Researcher: The target is a LacI family transcriptional regulator from Candidatus Accumulibacter, or possibly one domain of it: MSGERFSRTYMRERWFGILEKALADEPRGIQGVADRLGHGCGRSALSLILSGAYPAQPVTVSRRVLEVYDCYRCPYLGHDVRADFCAEIQRGPVPTWDPAALDLRRACQRCEQRPKHQEMKS

The starting design is a 91-residue minibinder: SEFSEEEKDKMADVINMIEGALAEHGLSPKKEYSRKEVGELVIRIYRKYRDLDPDEARRKFVKEARRRLKEEFGIDLPEETLRLIFDVIRD

What does the site look like?

Modeller: It includes the target's loop from His39 to Gly42, helical residues from Arg43 to Leu48, a loop from Ala53 to Pro58 and a helix from Val59 to Arg64, plus Arg8. Structures and outcomes here are computed, not measured, with each change in binding reflecting how a prediction rates that variant's interface. The starting binder has no reliable placement on the target.

Researcher: What does G20V do in the binder's first helix?

Modeller: Predicted affinity decreases. Valine adds branched bulk where glycine has no side chain, but neither version docks convincingly, so I can't point to a clash.

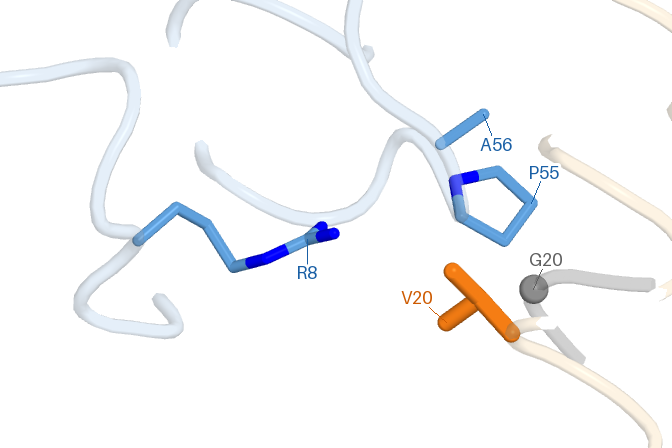
G20V near the target's Arg8, Pro55 and Ala56, with the old side chain gray, the new one orange and target residues blue. In every panel, a dashed line is a polar contact in that particular model; only those that persist from model to model count as bonds in the text.

Researcher: And E24R, a turn further along?

Modeller: This also lowers predicted affinity. The charge flips from negative to positive, though without a settled pose no contact explains the loss.

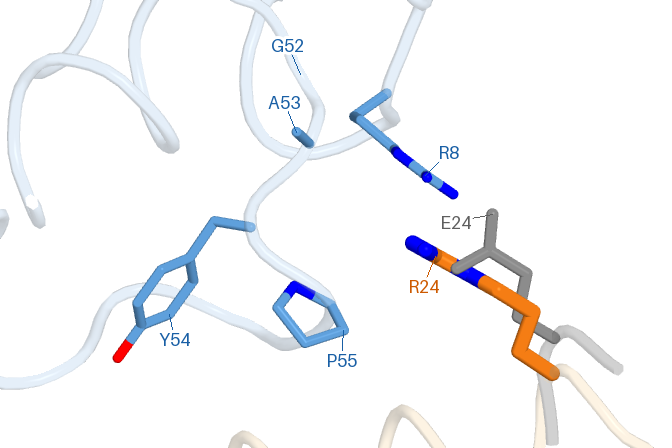
E24R with the target's Arg8, Tyr54 and Pro55.

Researcher: What about M17L in the same helix?

Modeller: Predicted affinity is essentially unchanged. One hydrophobic side chain replaces another, and the binder's placement stays uncertain.

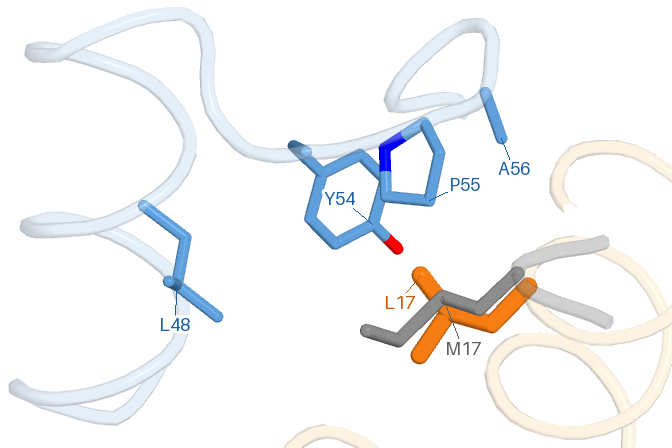
M17L with the target's Leu48, Tyr54 and Pro55.

Researcher: How does E24W fare?

Modeller: Predicted affinity falls. The mutant is still not clearly docked, but tryptophan, like arginine, removes the carboxylate, which may matter here.

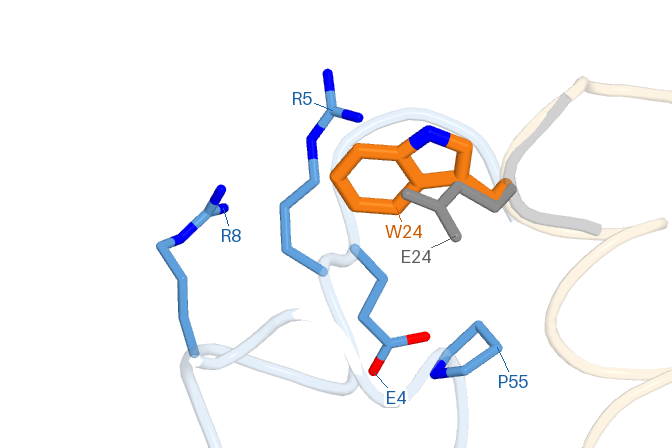
E24W with the target's Arg5, Arg8 and Pro55.

Researcher: And Y46F, in the binder's second helix?

Modeller: Predicted affinity holds about steady. Removing the ring's hydroxyl leaves the pose unresolved.

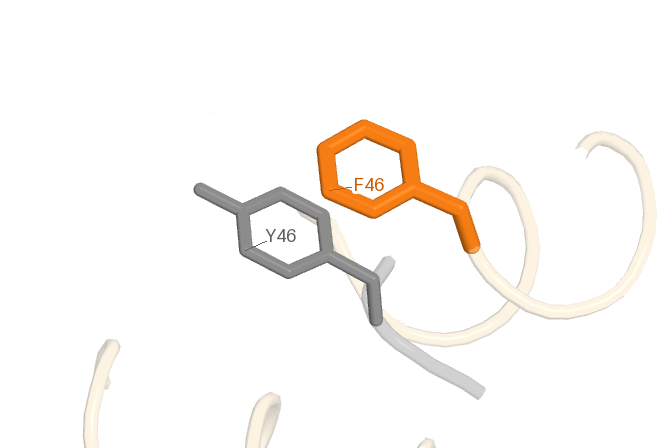
Y46F, with no target residue near enough to draw.

Researcher: What happens with D91E at the binder's C-terminus?

Modeller: There is no real change in predicted affinity. The acid is longer, and the binder still lacks a defined position.

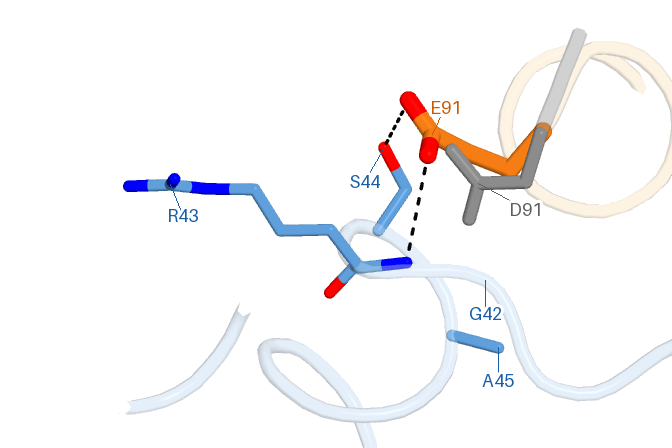
D91E with the target's Gly42, Arg43 and Ser44.

Researcher: And A21D, back in the first helix?

Modeller: Predicted affinity stays about level. Adding a charge does not settle the binder, so the starting design remains the parent, the best so far.

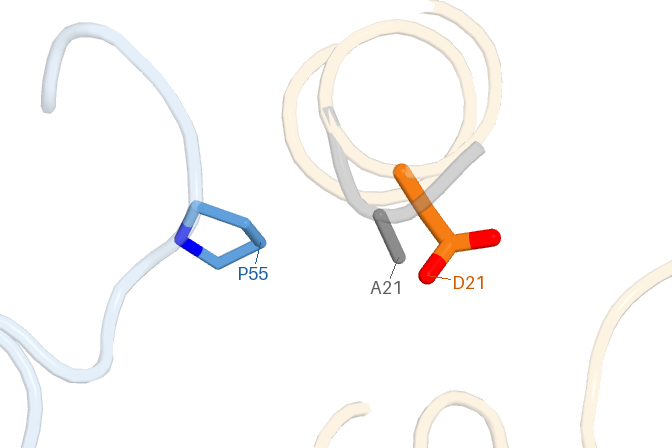
A21D with the target's Pro55.

Researcher: What does D9F do, earlier in that helix?

Modeller: Predicted affinity increases, and this mutant becomes the parent. The binder now has a credible pose, with Phe9 resting against the target's His39. An aromatic ring plausibly offers a packing surface that the small, charged aspartate lacks.

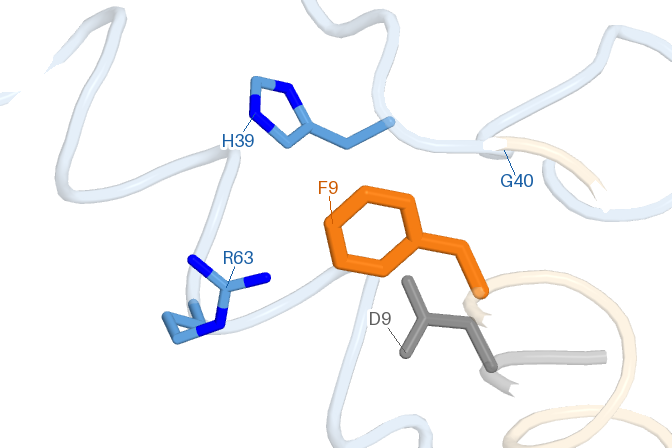
D9F with the target's His39, Gly40 and Arg63.

Researcher: How does E24L fare on that parent?

Modeller: Predicted affinity drops sharply. The parent's Glu24 forms a salt bridge with the target's Arg8. Leucine cannot, and the pose becomes uncertain. Losing the acid could also explain the arginine and tryptophan results, although their parent had no clear pose.

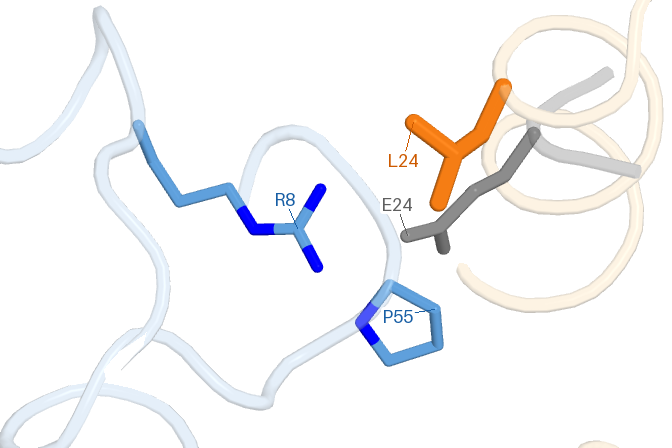
E24L with the target's Arg8 and Pro55.

Researcher: And D91S?

Modeller: It decreases predicted affinity. The binder's Asp91 lies against the target's Gly42, Arg43 and Ser44, hydrogen bonding to the backbone of the latter two and to the Ser44 side chain. With serine, the docking is no longer reliable. A carboxylate probably suits the exposed backbone amides at the start of this target helix better than a short hydroxyl does.

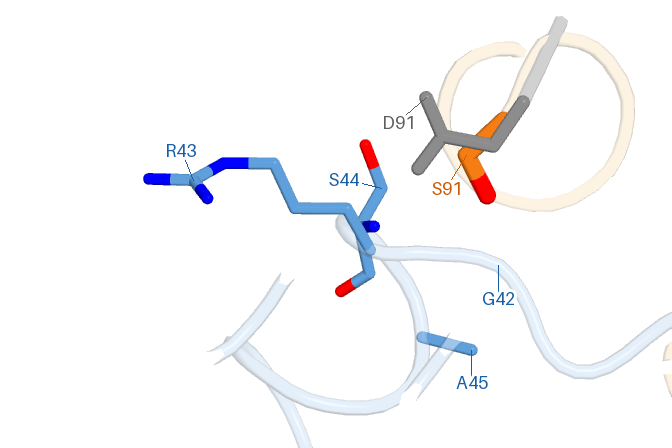
D91S with the target's Gly42, Arg43 and Ser44.

Researcher: What about E24Q?

Modeller: Predicted affinity goes down. The salt bridge disappears, and Gln24 only grazes the target's Arg8 and Pro55. Since glutamine is close to glutamate in shape, charge seems to be what counts.

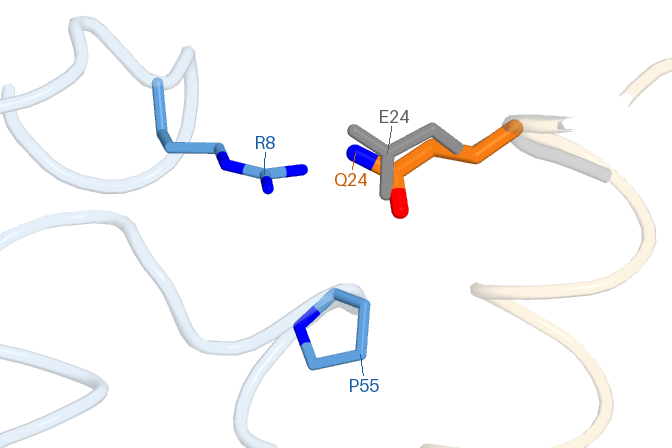
E24Q with the target's Arg8 and Pro55.

Researcher: And E80K, in the binder's fourth helix?

Modeller: Predicted affinity rises, so Lys80 joins Phe9 in the parent. Neither glutamate nor lysine makes a lasting contact with the target, so the contacts don't explain the gain.

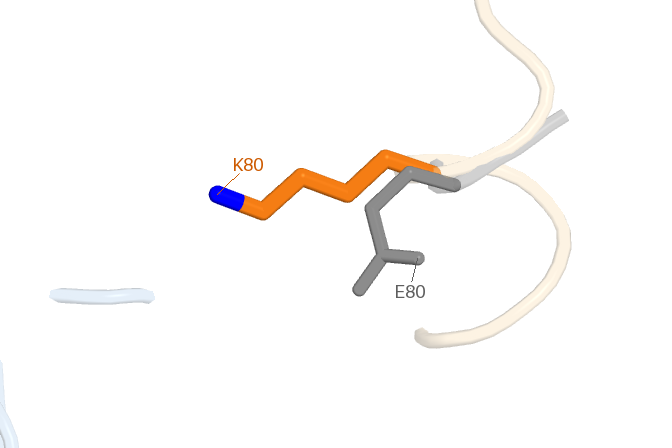
E80K, with no target residue near enough to draw.

Researcher: What does F9D do now?

Modeller: It brings a large decrease in predicted affinity. Restoring aspartate removes the ring that packs against the target's His39, and the defined pose goes too. Lys80 does not make up for it.

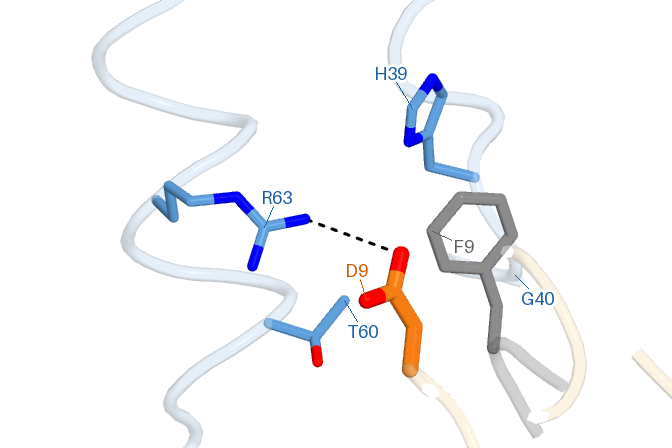
F9D with the target's His39, Gly40 and Thr60.

Researcher: How about N16K, in the first helix?

Modeller: Predicted affinity falls steeply. The binder's Asn16 hydrogen bonds to the target's Tyr54 and the backbone of Gln57, whereas the lysine mutant has no dependable pose. Lysine is longer, positive and unable to accept a hydrogen bond through its side chain; any of these might hurt.

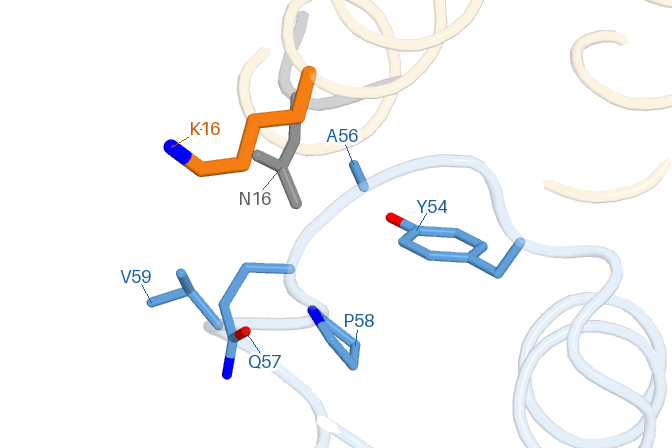
N16K with the target's Tyr54, Gln57 and Pro58.

Researcher: And N16Q?

Modeller: Again, predicted affinity decreases greatly, and the placement becomes uncertain. Glutamine keeps the amide but carries it one carbon further out, perhaps misaligning it with asparagine's partners.

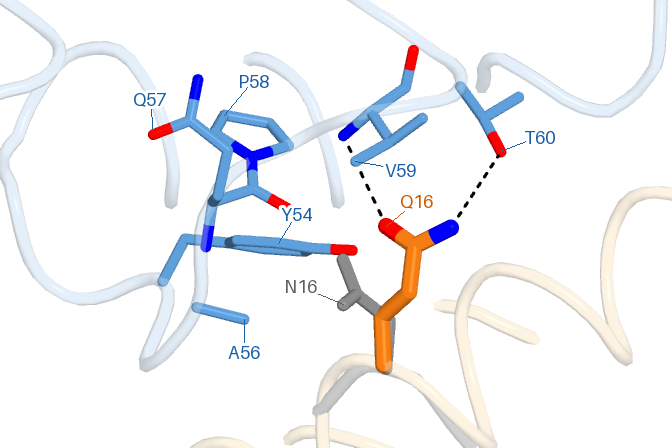
N16Q with the target's Tyr54, Gln57 and Thr60.

Researcher: What does D13M do, a turn earlier?

Modeller: Predicted affinity increases, making this the new parent. The binder's Asp13 hydrogen bonds to the target's Tyr54, while Met13 packs against Thr60 and Val61 instead. Elsewhere, the binder's Glu6 gains contact with the target's His39 and Gly40, and Phe9 reaches Cys41, though Lys10 loses its hydrogen bond to the Gly40 backbone. Covering nonpolar surface with a flexible hydrophobic chain appears to outweigh the lost bonds.

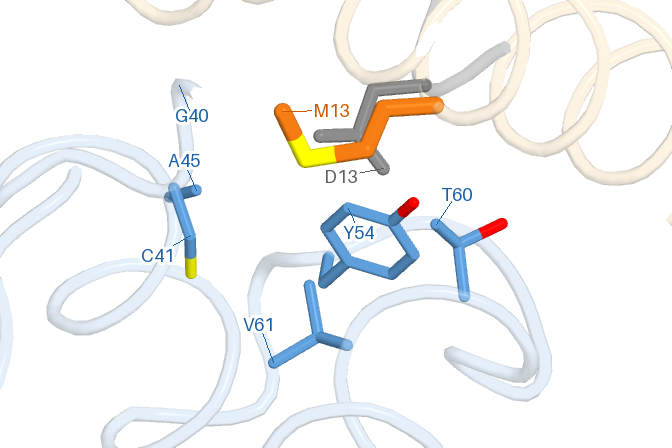
D13M with the target's Tyr54, Thr60 and Val61.

Researcher: And L84V, in the fourth helix?

Modeller: That lowers predicted affinity. The binder's Leu84 packs against the target's Leu48, which the shorter valine hardly reaches. The binder's Asp91 gains contact with Gly42 and a hydrogen bond to the Ala45 backbone, but its Phe9, Asn16 and Glu24 lose packing against the target's Val61, Tyr54 and Pro55, respectively. Leucine's reach may help keep the first helix seated.

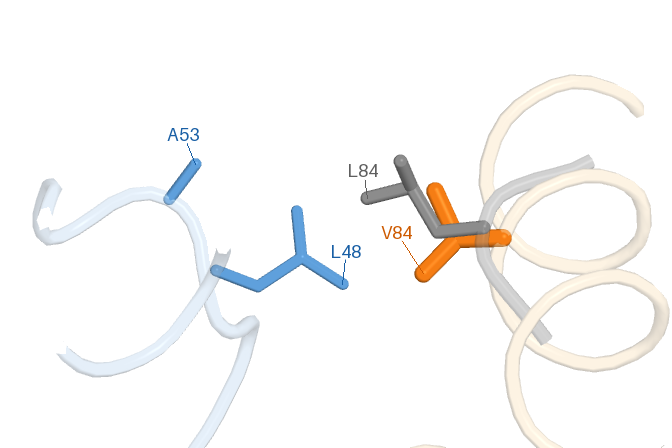
L84V with the target's Leu48 and Ala53.

Researcher: What about N16E?

Modeller: Predicted affinity increases, and the mutation is kept. Asparagine's bond to the target's Gln57 backbone and its packing on Tyr54 are lost. Glu16 still hydrogen bonds to Tyr54, adds bonds to the Thr60 side chain and the backbone of Val59 and Thr60, and lies against Pro58, Val59 and Thr60. Its carboxylate probably caps the start of that target helix, where backbone amides favor a negative charge. That would fit lysine and the similarly sized glutamine faring badly, although their parent lacked Met13, so the comparison is imperfect.

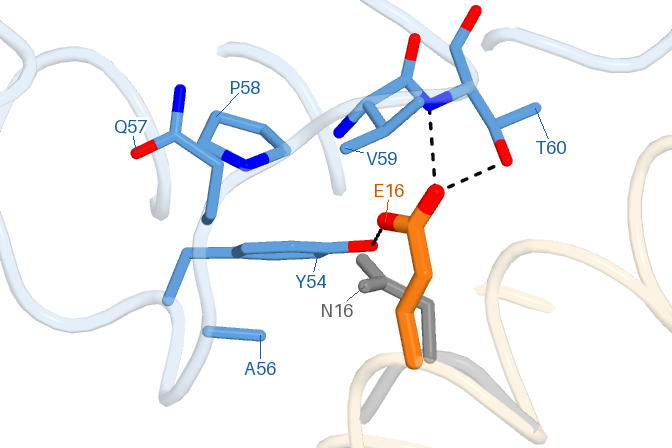
N16E with the target's Tyr54, Pro58, Val59 and Thr60.

Researcher: Which design is best overall?

Modeller: The one combining D9F, D13M, N16E and E80K, with a confidently modelled interface and far higher predicted affinity than the start: SEFSEEEKFKMAMVIEMIEGALAEHGLSPKKEYSRKEVGELVIRIYRKYRDLDPDEARRKFVKEARRRLKEEFGIDLPEKTLRLIFDVIRD

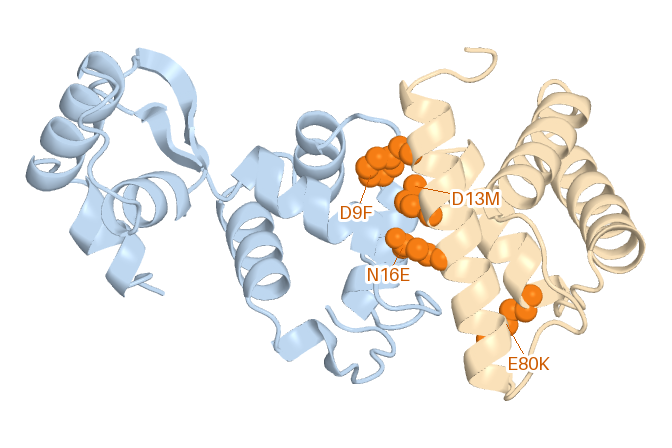
The final complex, with the target pale blue, the binder pale orange and side chains that differ from the start as orange spheres.

Researcher: So what does this target want from a binder?

Modeller: The predictions favor a first helix that combines hydrophobic packing with a well-placed acid. At binder position 9, they favor an aromatic ring, which ends up against the target's His39, Gly40, Cys41, Thr60, Val61 and Arg64. Position 13 suits a flexible hydrophobic chain over Thr60 and Val61, and position 16 suits glutamate, bonding to Tyr54 and the helix start at Val59 and Thr60. The binder's Met17 and Ala21 add packing and a backbone hydrogen bond, respectively, at the target's Pro55.

On the neighboring patch, they favor leucine at binder position 84 against the target's Leu48 and an acid at 91 beside Ser44, with the binder's Val88 covering Ala45. Glutamate is preferred at 24, although its salt bridge to Arg8 is not among the final contacts, and lysine is favored at 80 for unclear reasons.

The choices to avoid, by these predictions, are aspartate at 9, lysine or glutamine at 16, removing the acid at 24 or 91, and shortening Leu84 to valine.